The target is mitochondrial 5-demethoxyubiquinone hydroxylase from Hydra vulgaris: MLAPLYRVTRLELSKPILYIQGRYFSLTFSNNQFKSNREQRKHEQHILSQILRVDHAGEMGADRIYAGQMAVLKDSEYGSVINKMWIQEKEHLKKFNELLPKYKIRPSALLPLWNVAGFVLGAGTALMGKEAAMACTIAVEEVIGQHYDSQLRELLTENPERYKELLEVLQKFRDDELEHMETGYHYDGEKAPFYQVLKSVIQFGCHGAIWLTKKV

The starting design is a 91-residue minibinder: MSKKYKFTKREKYIIIALSKVMIIIKLLVSLIIASKNPGVSLKDLLSFVEEDIEEMIEIYKDYIYEDDGPTIEDFLEESLKFVKKLKKKLD

Here is the predicted structure of the unmutated complex.
Amino acid sequence: MLAPLYRVTRLELSKPILYIQGRYFSLTFSNNQFKSNREQRKHEQHILSQILRVDHAGEMGADRIYAGQMAVLKDSEYGSVINKMWIQEKEHLKKFNELLPKYKIRPSALLPLWNVAGFVLGAGTALMGKEAAMACTIAVEEVIGQHYDSQLRELLTENPERYKELLEVLQKFRDDELEHMETGYHYDGEKAPFYQVLKSVIQFGCHGAIWLTKKV
Amino acid sequence: MSKKYKFTKREKYIIIALSKVMIIIKLLVSLIIASKNPGVSLKDLLSFVEEDIEEMIEIYKDYIYEDDGPTIEDFLEESLKFVKKLKKKLD
């Protein structure tokens, strides 16, 4: 009834650990149990691949955005602000670079495309001016923060004890991204030329990249 | 009788990703140009992007697909609607 009853309908041996009545269910290692364990591992692998592949690509994209901004603004008063955020994104990316092989998950096939798109977006918005670079940070971090929130809710629904380490990582990184978004507001990102159009364009790109990275 | 080319799932999504990056880059370039040149209309620049998307829709309209997800044409139509919506924000 306790763990041995519940589990031992799996571990019954050659004679009966069977009990009954109910039921022991010997927690024996039957063919059905192997299928259930195999199906659960495939399900977990699918969840992990959907989360980690996307987050890895997103952090690499954010790293390239900040690299593009620095290519234009490093010698401005904004250079130190952008560099502080960029260092945090490098730490995030390093973490996901470690998690992908740990869980045997391939990176996205679209990584080279997001690498180029991120750099162009960062440099391009910085060429519009320092406020547009901050608008880019606002727009991207809002999407990434919302995406981390949705992943946290998914993992809490699936199995919070099983995913405890990943939940802690995602919660910390979401909070860091919200801090970056607040930095973008503090440095006048809303004063960017064509701010609402620029924000819409960037977020259309981010949502599409997330969706496509889940597919490829 | 000839068969239409059938895109695999991977081919389809790679083409969609390349098309999206192209569209985003053209929209960004339009924004950069308009922000630096007050005499240039962003609305006019976005109309050129619409024309490019319409040409791509024509290229991809006669294909079939391995999977039931969105087609390349479906994505391009969604992108066209998005650009038209951006233009309305400028009114």
């Amino acid at each position: 009834m306790l763990a041995p009853l519940y589990r031992v309908t799996r571990l019954e041996l050659s004679k009966p650990i069977l009990y009954i009545q109910g039921r022991y269910f010997s927690l024996t290692f039957s063919n059905n149990q192997f299928k259930s364990n195999r199906e659960q591992r495939k399900h977990e692998q699918h969840i992990l691949s959907q989360i980690l592949r996307v987050d890895h690509a997103g952090e690499m994209g954010a790293d390239r955005i900040y690299a593009g901004q620095m290519a234009v603004l490093k010698d401005s008063e904004y250079g130190s602000v952008i560099n502080k955020m960029w260092i945090q994104e490098k730490e995030h990316l390093k973490k996901f670079n470690e998690l992908l092989p740990k869980y045997k998950i391939r990176p996205s096939a679209l990584l080279p495309l997001w690498n180029v798109a991120g750099f162009v977006l960062g440099a391009g918005t910085a060429l519009m001016g320092k406020e547009a670079a901050m608008a880019c940070t606002i727009a991207v971090e809002e999407v990434i923060g919302q995406h981390y929130d949705s992943q946290l809710r998914e993992l809490l629904t699936e199995n919070p004890e099983r995913y405890k380490e990943l939940l802690e990582v995602l919660q910390k990184f979401r909070d860091d991204e919200l801090e970056h978004m607040e930095t973008g507001y503090h440095y006048d990102g809303e004063k960017a030329p064509f701010y609402q159009v620029l924000k819409s364009v960037i977020q259309f790109g981010c949502h599409g990249a997330i969706w496509l990275t889940k597919k490829v | 009788m000839s068969k239409k080319y059938k895109f695999t799932k991977r081919e389809k999504y790679i083409i969609i990703a390349l098309s999206k990056v192209m569209i985003i880059i053209k929209l960004l370039v339009s924004l950069i140009i308009a922000s630096k040149n007050p005499g240039v209309s962003l609305k006019d620049l976005l109309s050129f992007v619409e024309e490019d998307i319409e040409e791509m829709i024509e290229i991809y309209k006669d294909y079939i697909y391995e999977d039931d997800g969105p087609t390349i044409e479906d994505f391009l139509e969604e992108s066209l609607k998005f650009v038209k919506k951006l233009k309305k924000k400028l009114d």

The site is a largely hydrophobic, helical surface, running roughly from target Leu110 to Met128 and from Pro193 to Val216. The binder lays its first helix along it, with support from the second and third. Below, residues numbered above 100 are the target's, and the rest are the binder's.

All structures and binding outcomes here are computer predictions, not measurements. Each variant is built on and compared with the best design so far, called the template.

Problem: Binder Lys89, in the third helix, hydrogen-bonds to target Ser200. What does leucine do in its place?

Solution: The swap is predicted to stabilize the complex, and it enters the template. The hydrogen bond goes, but Leu89 and its neighbor Leu90 both settle against Val197. The added nonpolar contact probably outweighs the lost polar one.

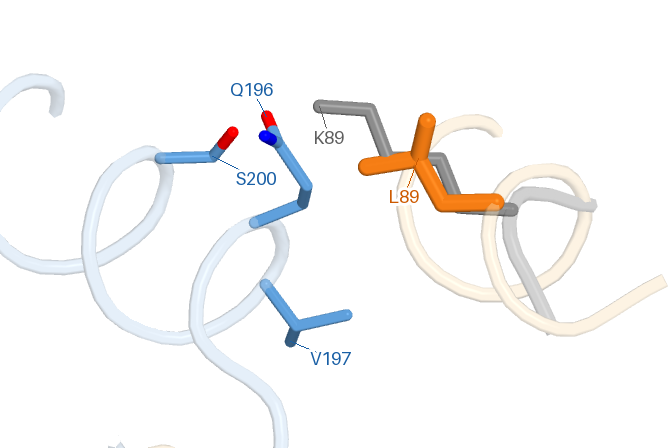
Leucine in place of Lys89 near Gln196, Val197 and Ser200, with the old side chain gray, the new one orange and target residues blue. Dashes in these pictures mark polar contacts in a single prediction; a bond that most other predictions lack is treated as absent in the text.

Problem: Lys20, in the first helix, lies against Phe204, Gly205 and Gly208 and hydrogen-bonds to the backbone of Phe204. How does phenylalanine fare there?

Solution: It is predicted to destabilize the complex, so the template stays. The ring keeps all three neighbors and adds Leu212, but in this setting that apparently fails to repay the lost hydrogen bond.

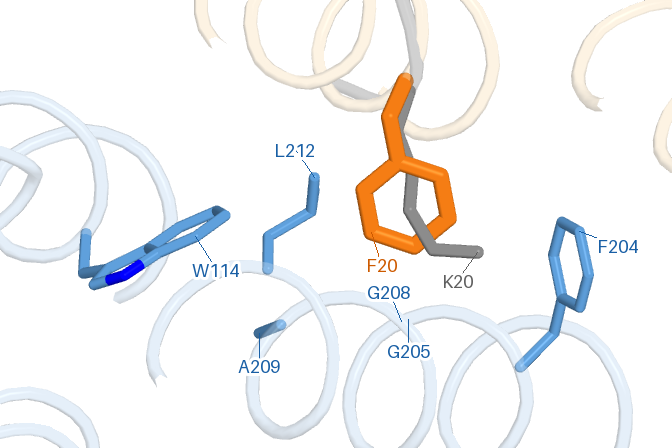
Phenylalanine in place of Lys20, with target Phe204, Gly205, Gly208 and Leu212.

Problem: Ala17, in the first helix, nestles against Leu110 and Leu212. What happens with isoleucine in its place?

Solution: Strong destabilization is predicted, and the swap is dropped. The binder cannot be placed reliably, so there are no new contacts to read. A branched side chain may be too bulky where the two target segments meet.

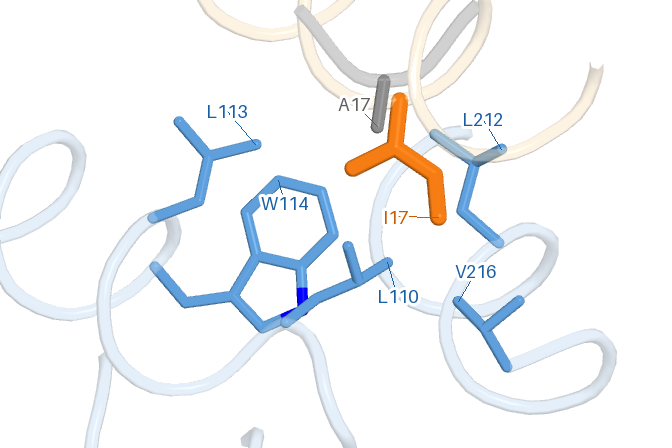
Isoleucine in place of Ala17, overlaid on the template's pose near target Leu110, Leu113 and Leu212.

Problem: Near the end of the same helix, Ala34 touches Phe194. What if leucine takes its place?

Solution: This is predicted to destabilize the complex greatly, and alanine stays. Again no dependable binding arrangement emerges. Perhaps a methyl group lets the helix approach Phe194 more closely than leucine allows.

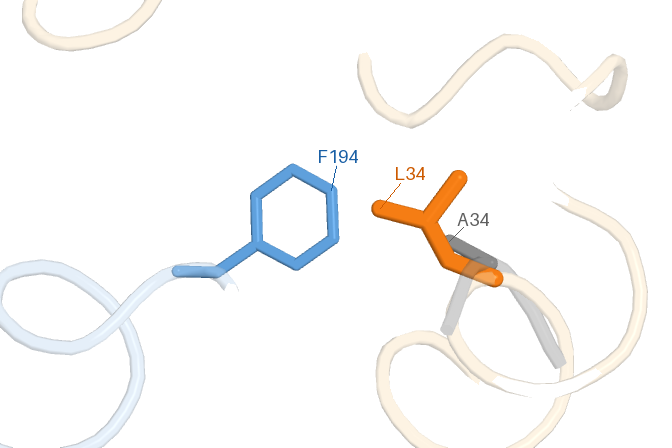
Leucine in place of Ala34, beside target Phe194.

Problem: In the first helix, Tyr13 contacts Trp211, Lys215 and Val216, while Ile24 contacts Val201, Phe204 and Gly205. Loop residue Thr8 has no lasting partner. What about serine in place of Thr8, aspartate in place of Tyr13 and valine in place of Ile24?

Solution: The trio is predicted to destabilize the complex sharply and is discarded. The binder shifts, Asp13 only grazes Leu212 and Lys215, and Val24 keeps just Phe204. Lys20 also loses Gly205, and Pro70 loses Trp211. Reduced hydrophobic coverage is a likely cause, though no single swap can be blamed.

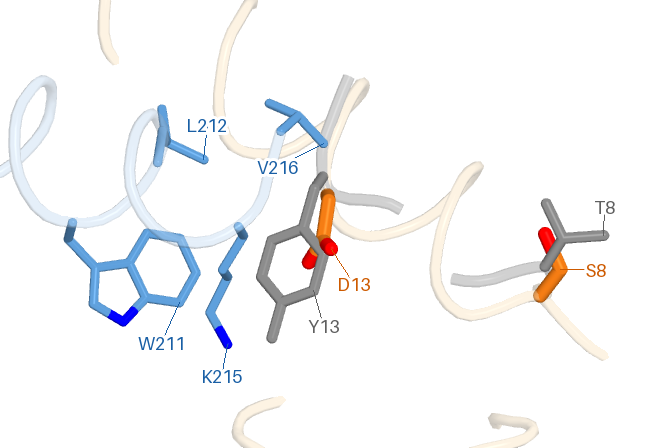
Aspartate in place of Tyr13 and serine in place of Thr8, with target Trp211, Leu212, Lys215 and Val216.

Problem: Leu31, in the first helix, sits among Met128, Phe194, Val197 and Leu198. What comes of phenylalanine there, with leucine in place of Tyr13 beside Trp211 and arginine in place of the hydrogen-bonding Lys20?

Solution: The prediction is a much less stable complex, so none is kept. Leu13 retains tyrosine's partners, Phe31 adds Val201, and Glu78 reaches Phe204. However, Arg20 loses the hydrogen bond and both glycines, and Ile24 leaves Phe204. A poorer fit along the glycines or crowding at position 31 could be responsible.

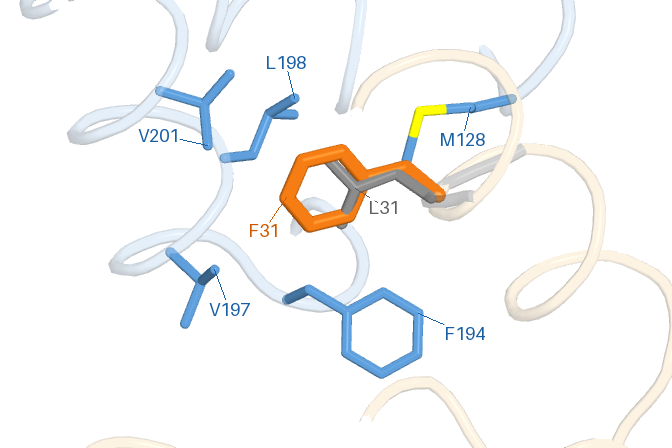
Phenylalanine in place of Leu31, among target Met128, Phe194, Val197, Leu198 and Val201.

Problem: Leu42, in the second helix, leans on Phe194. How does methionine compare?

Solution: Predicted stability is about the same, and the template keeps leucine. Met42 meets the same ring, suggesting that either nonpolar chain serves.

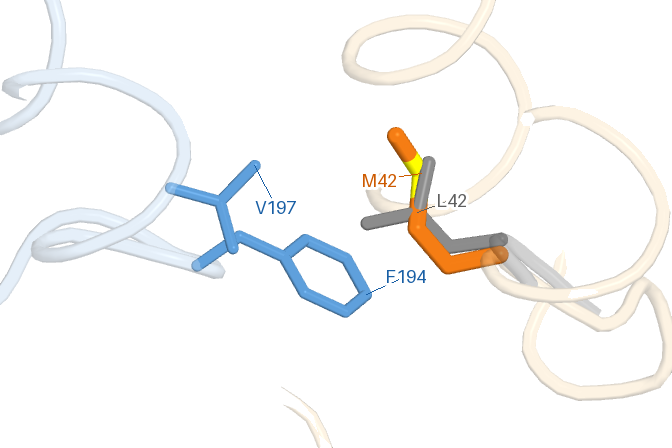
Methionine in place of Leu42, with target Phe194 and Val197.

Problem: Ile16, in the first helix, touches Leu212, Lys20 bonds to Phe204, and Asp74, in the third helix, has no regular target contact. What follows from methionine in place of Ile16, phenylalanine in place of Lys20 and glutamate in place of Asp74?

Solution: Together they are predicted to stabilize the complex, and all three join the template. Met16 spans Trp211 and Leu212, Phe20 covers Phe204, both glycines and Leu212, and Phe75 gains Trp211. Meanwhile Ile24 loses Val201 and Leu28 loses Gly124. Since Phe20 alone is unfavorable, its companions matter, plausibly through the extra packing around Trp211.

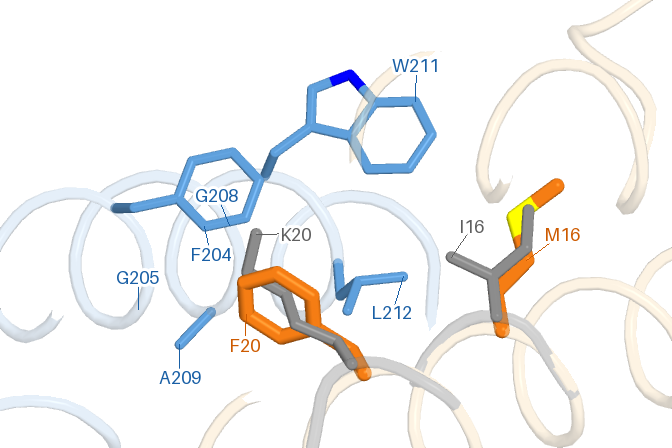
Phenylalanine in place of Lys20 and methionine in place of Ile16, with target Phe204, Gly208, Trp211 and Leu212.

Problem: Loop residues Lys4, Thr8 and Ile64 make no sustained contact with the target. What do aspartates in place of Lys4 and Ile64, plus serine in place of Thr8, do?

Solution: They leave predicted stability essentially unchanged and are not adopted. None engages the target, although Leu28 regains Gly124. This hints that Ser8 is not the trouble in the earlier trio.

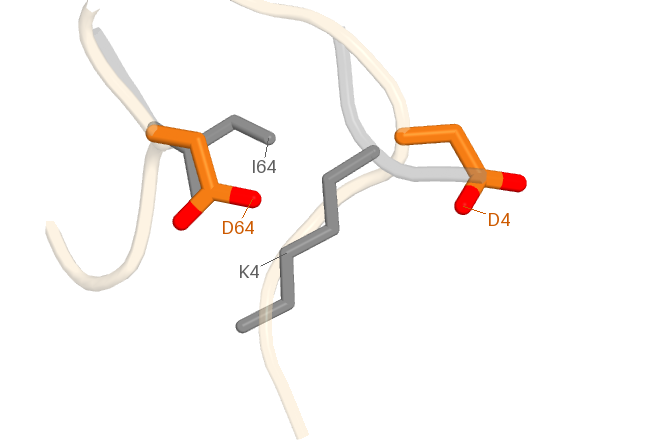
Aspartates in place of Lys4 and Ile64.

Problem: Ser79, in the third helix, brushes Phe204. What is the effect of aspartate in its place?

Solution: The swap is predicted to destabilize the complex severely and is set aside. The binder adopts a different pose, with Asp79 off the target. A negative charge is probably costly to bury beside an aromatic face.

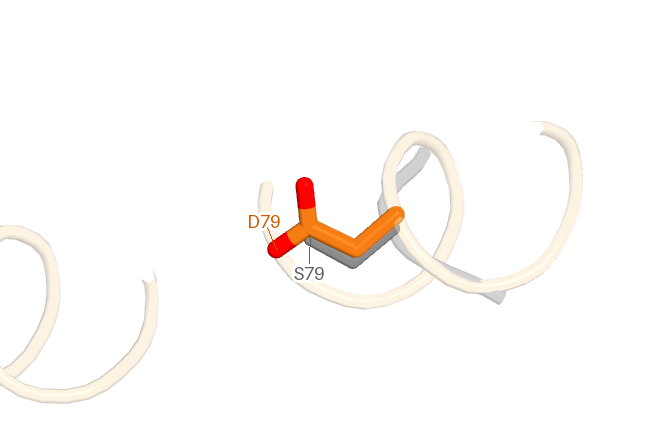
Aspartate in place of Ser79, with the template overlaid on the variant's pose.

Problem: Leu18, in the first helix, rests on Leu113. What does phenylalanine do there?

Solution: Little change in stability is predicted, so leucine remains. Phe18 touches the same residue, and Leu28 picks up Gly124. The larger ring seems to find no additional partner.

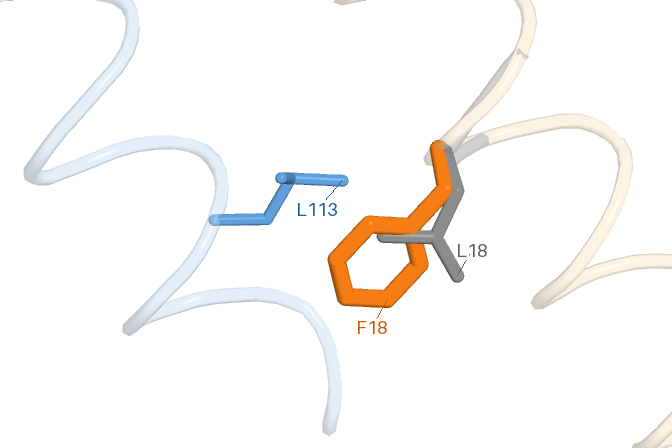
Phenylalanine in place of Leu18, beside target Leu113.

Problem: Arg10, in the first helix, sits near the similarly charged Arg106. Ile24 touches Phe204 and Gly205, and Leu31's cluster around Phe194 now includes Val201. What about alanine in place of Arg10, valine in place of Ile24 and phenylalanine in place of Leu31?

Solution: The set is predicted to destabilize the complex heavily, and the template stands. Ala10 removes the charge pairing, Phe31 keeps the same neighbors and Leu28 gains Gly124, but Val24 merely skims Gly205. Lost packing at 24 or excess bulk at 31 may outweigh any electrostatic relief.

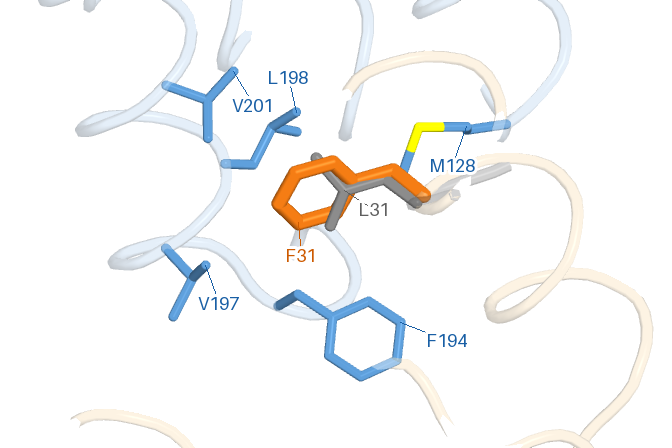
Phenylalanine in place of Leu31, with target Met128, Phe194, Val197, Leu198 and Val201.

Problem: Ser79 still makes its glancing contact with Phe204. How does alanine behave in its place?

Solution: The complex is predicted to be about as stable, and the swap is not retained. Ala79 brushes the ring just as lightly, so serine's hydroxyl appears dispensable.

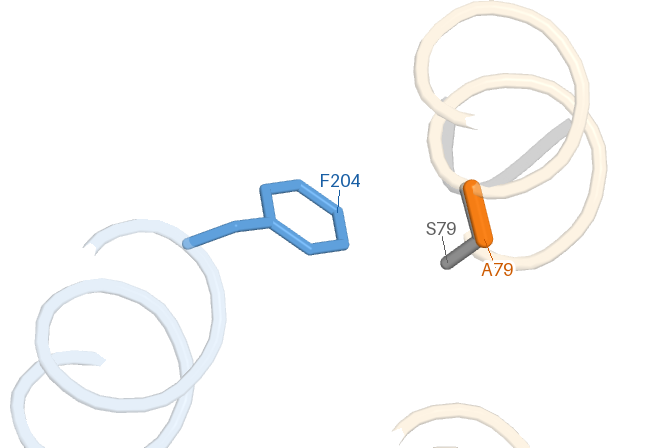
Alanine in place of Ser79, beside target Phe204.

Problem: Leu18 touches Leu113, Phe20 lies over the glycines, and Ser79 skims Phe204. What happens with proline in place of Leu18, leucine in place of Phe20 and methionine in place of Ser79?

Solution: Predicted stability holds roughly level, leaving the template as it is. Pro18 keeps Leu113, Leu20 loses Gly205, and Met79 presses against Phe204. Ile24 trades Phe204 for Val201, Tyr13 gains Leu212, and Leu28 gains Gly124. Gains and losses may cancel, though the contacts do not explain why a helix-straining proline is tolerated.

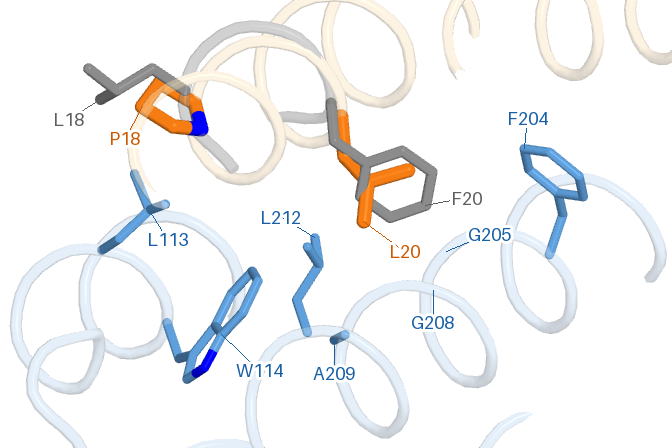
Leucine in place of Phe20 and proline in place of Leu18, with target Leu113, Phe204, Gly208 and Leu212.

Problem: Met16 touches Trp211 and Leu212, Phe20 covers the glycines, and Glu74 lacks a target partner. What results from isoleucine in place of Met16, leucine in place of Phe20 and aspartate in place of Glu74?

Solution: A large destabilization is predicted, and the variant is dropped. The binder sits differently, with none of the three holding the target. Leu20 is tolerated in the previous variant, so a hydrophobic residue at 20 may depend on Met16, although position 74 changes alongside it.

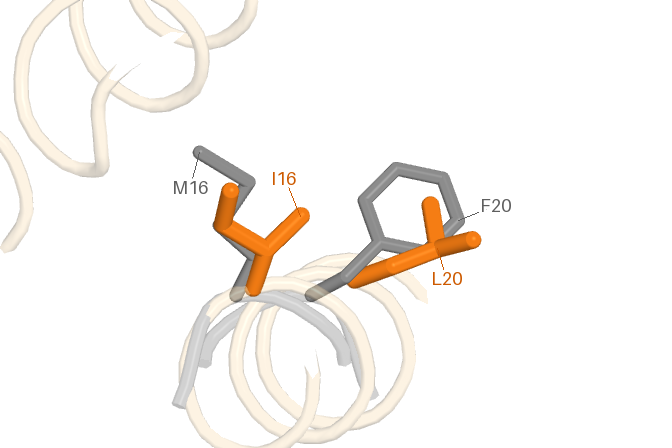
Leucine in place of Phe20 and isoleucine in place of Met16, with the template overlaid on the variant's pose.

Problem: Ser19 and Phe48, in the first and second helices, have no persistent target contacts, while Ser79 grazes Phe204. What about aspartate in place of Ser19, glutamate in place of Phe48 and asparagine in place of Ser79?

Solution: This combination is predicted to stabilize the complex and becomes the template. Asn79 lies against Phe204, and Leu28 recovers Gly124. A neutral amide may suit the ring where charged aspartate does not. Asp19 and Glu48 stay off the target but could help indirectly, so the credit belongs to the set.

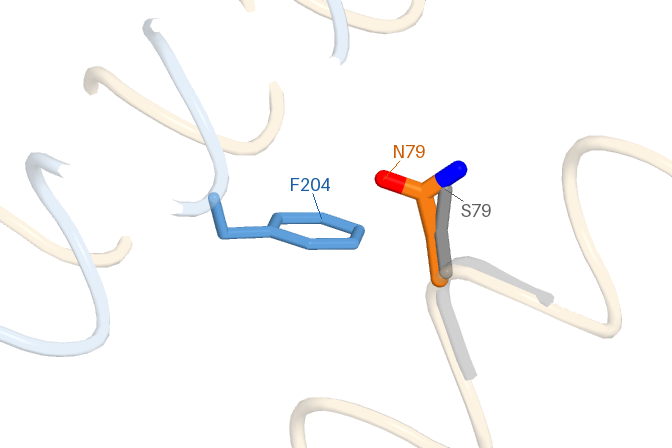
Asparagine in place of Ser79, beside target Phe204.

Problem: Along the first helix, Leu27 touches Val201, Leu31 fills its hydrophobic cluster, and Ala34 meets Phe194. How do methionine in place of Leu27, glutamate in place of Leu31 and valine in place of Ala34 fare?

Solution: They are predicted to destabilize the complex greatly and are left out. The pose changes, and all three positions disengage. Burying a charge at 31 is a plausible cause, as is added bulk at 34.

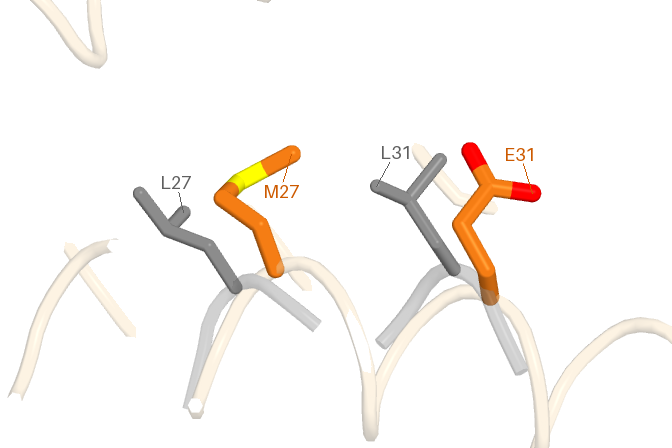
Glutamate in place of Leu31 and methionine in place of Leu27, with the template overlaid on the variant's pose.

Problem: Met22, in the first helix, has no consistent target contact. What does serine do in its place?

Solution: Predicted stability hardly moves, and methionine stays. Ser22 finds no partner either, which probably explains the indifference.

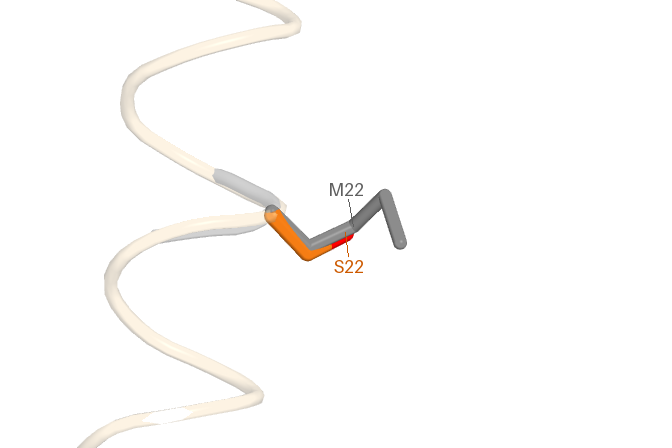
Serine in place of Met22.

The best design overall carries Met16, Asp19, Phe20, Glu48, Glu74, Asn79 and Leu89. Its interface is modelled with confidence, and its complex is predicted to be far more stable than the starting one.

Its sequence is: MSKKYKFTKREKYIIMALDFVMIIIKLLVSLIIASKNPGVSLKDLLSEVEEDIEEMIEIYKDYIYEDDGPTIEEFLEENLKFVKKLKKLLD

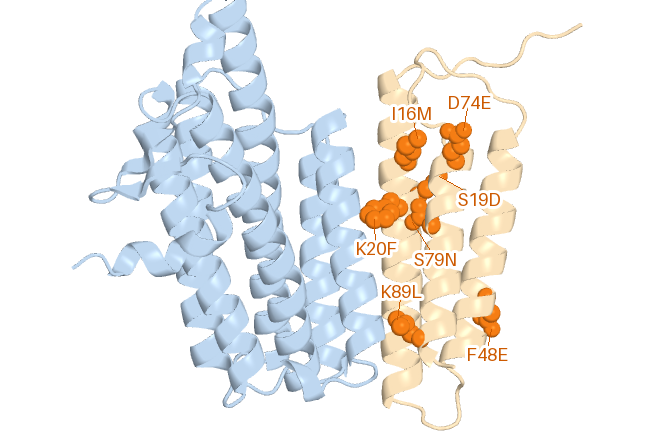
The whole final complex, with the target pale blue, the binder pale orange and side chains that differ from the start as orange spheres.

The predictions favor a long hydrophobic helix face with carefully matched side-chain sizes. Binder Val21, Ile24, Leu27, Leu28, Leu31 and Ile32 form its aliphatic ridge, Tyr13 covers target Trp211, and Lys36 bonds to the backbone of target Leu127. Small alanines are preferred at 17 and 34. Phe20 suits the target's glycine patch when Met16 and Glu74 accompany it. On the third helix, the predictions favor leucine at 89 against target Val197 and an uncharged residue at 79 beside target Phe204, while Phe82 and Leu86 supply further nonpolar contact.

Positions 18, 22 and 42 appear more forgiving. The clearest things to avoid are bulk at 17 or 34 and aspartate at 79. With less certainty, because the swaps come in groups, the predictions also disfavor aspartate or leucine at 13, a shorter side chain at 24, and a charge or aromatic ring at 31.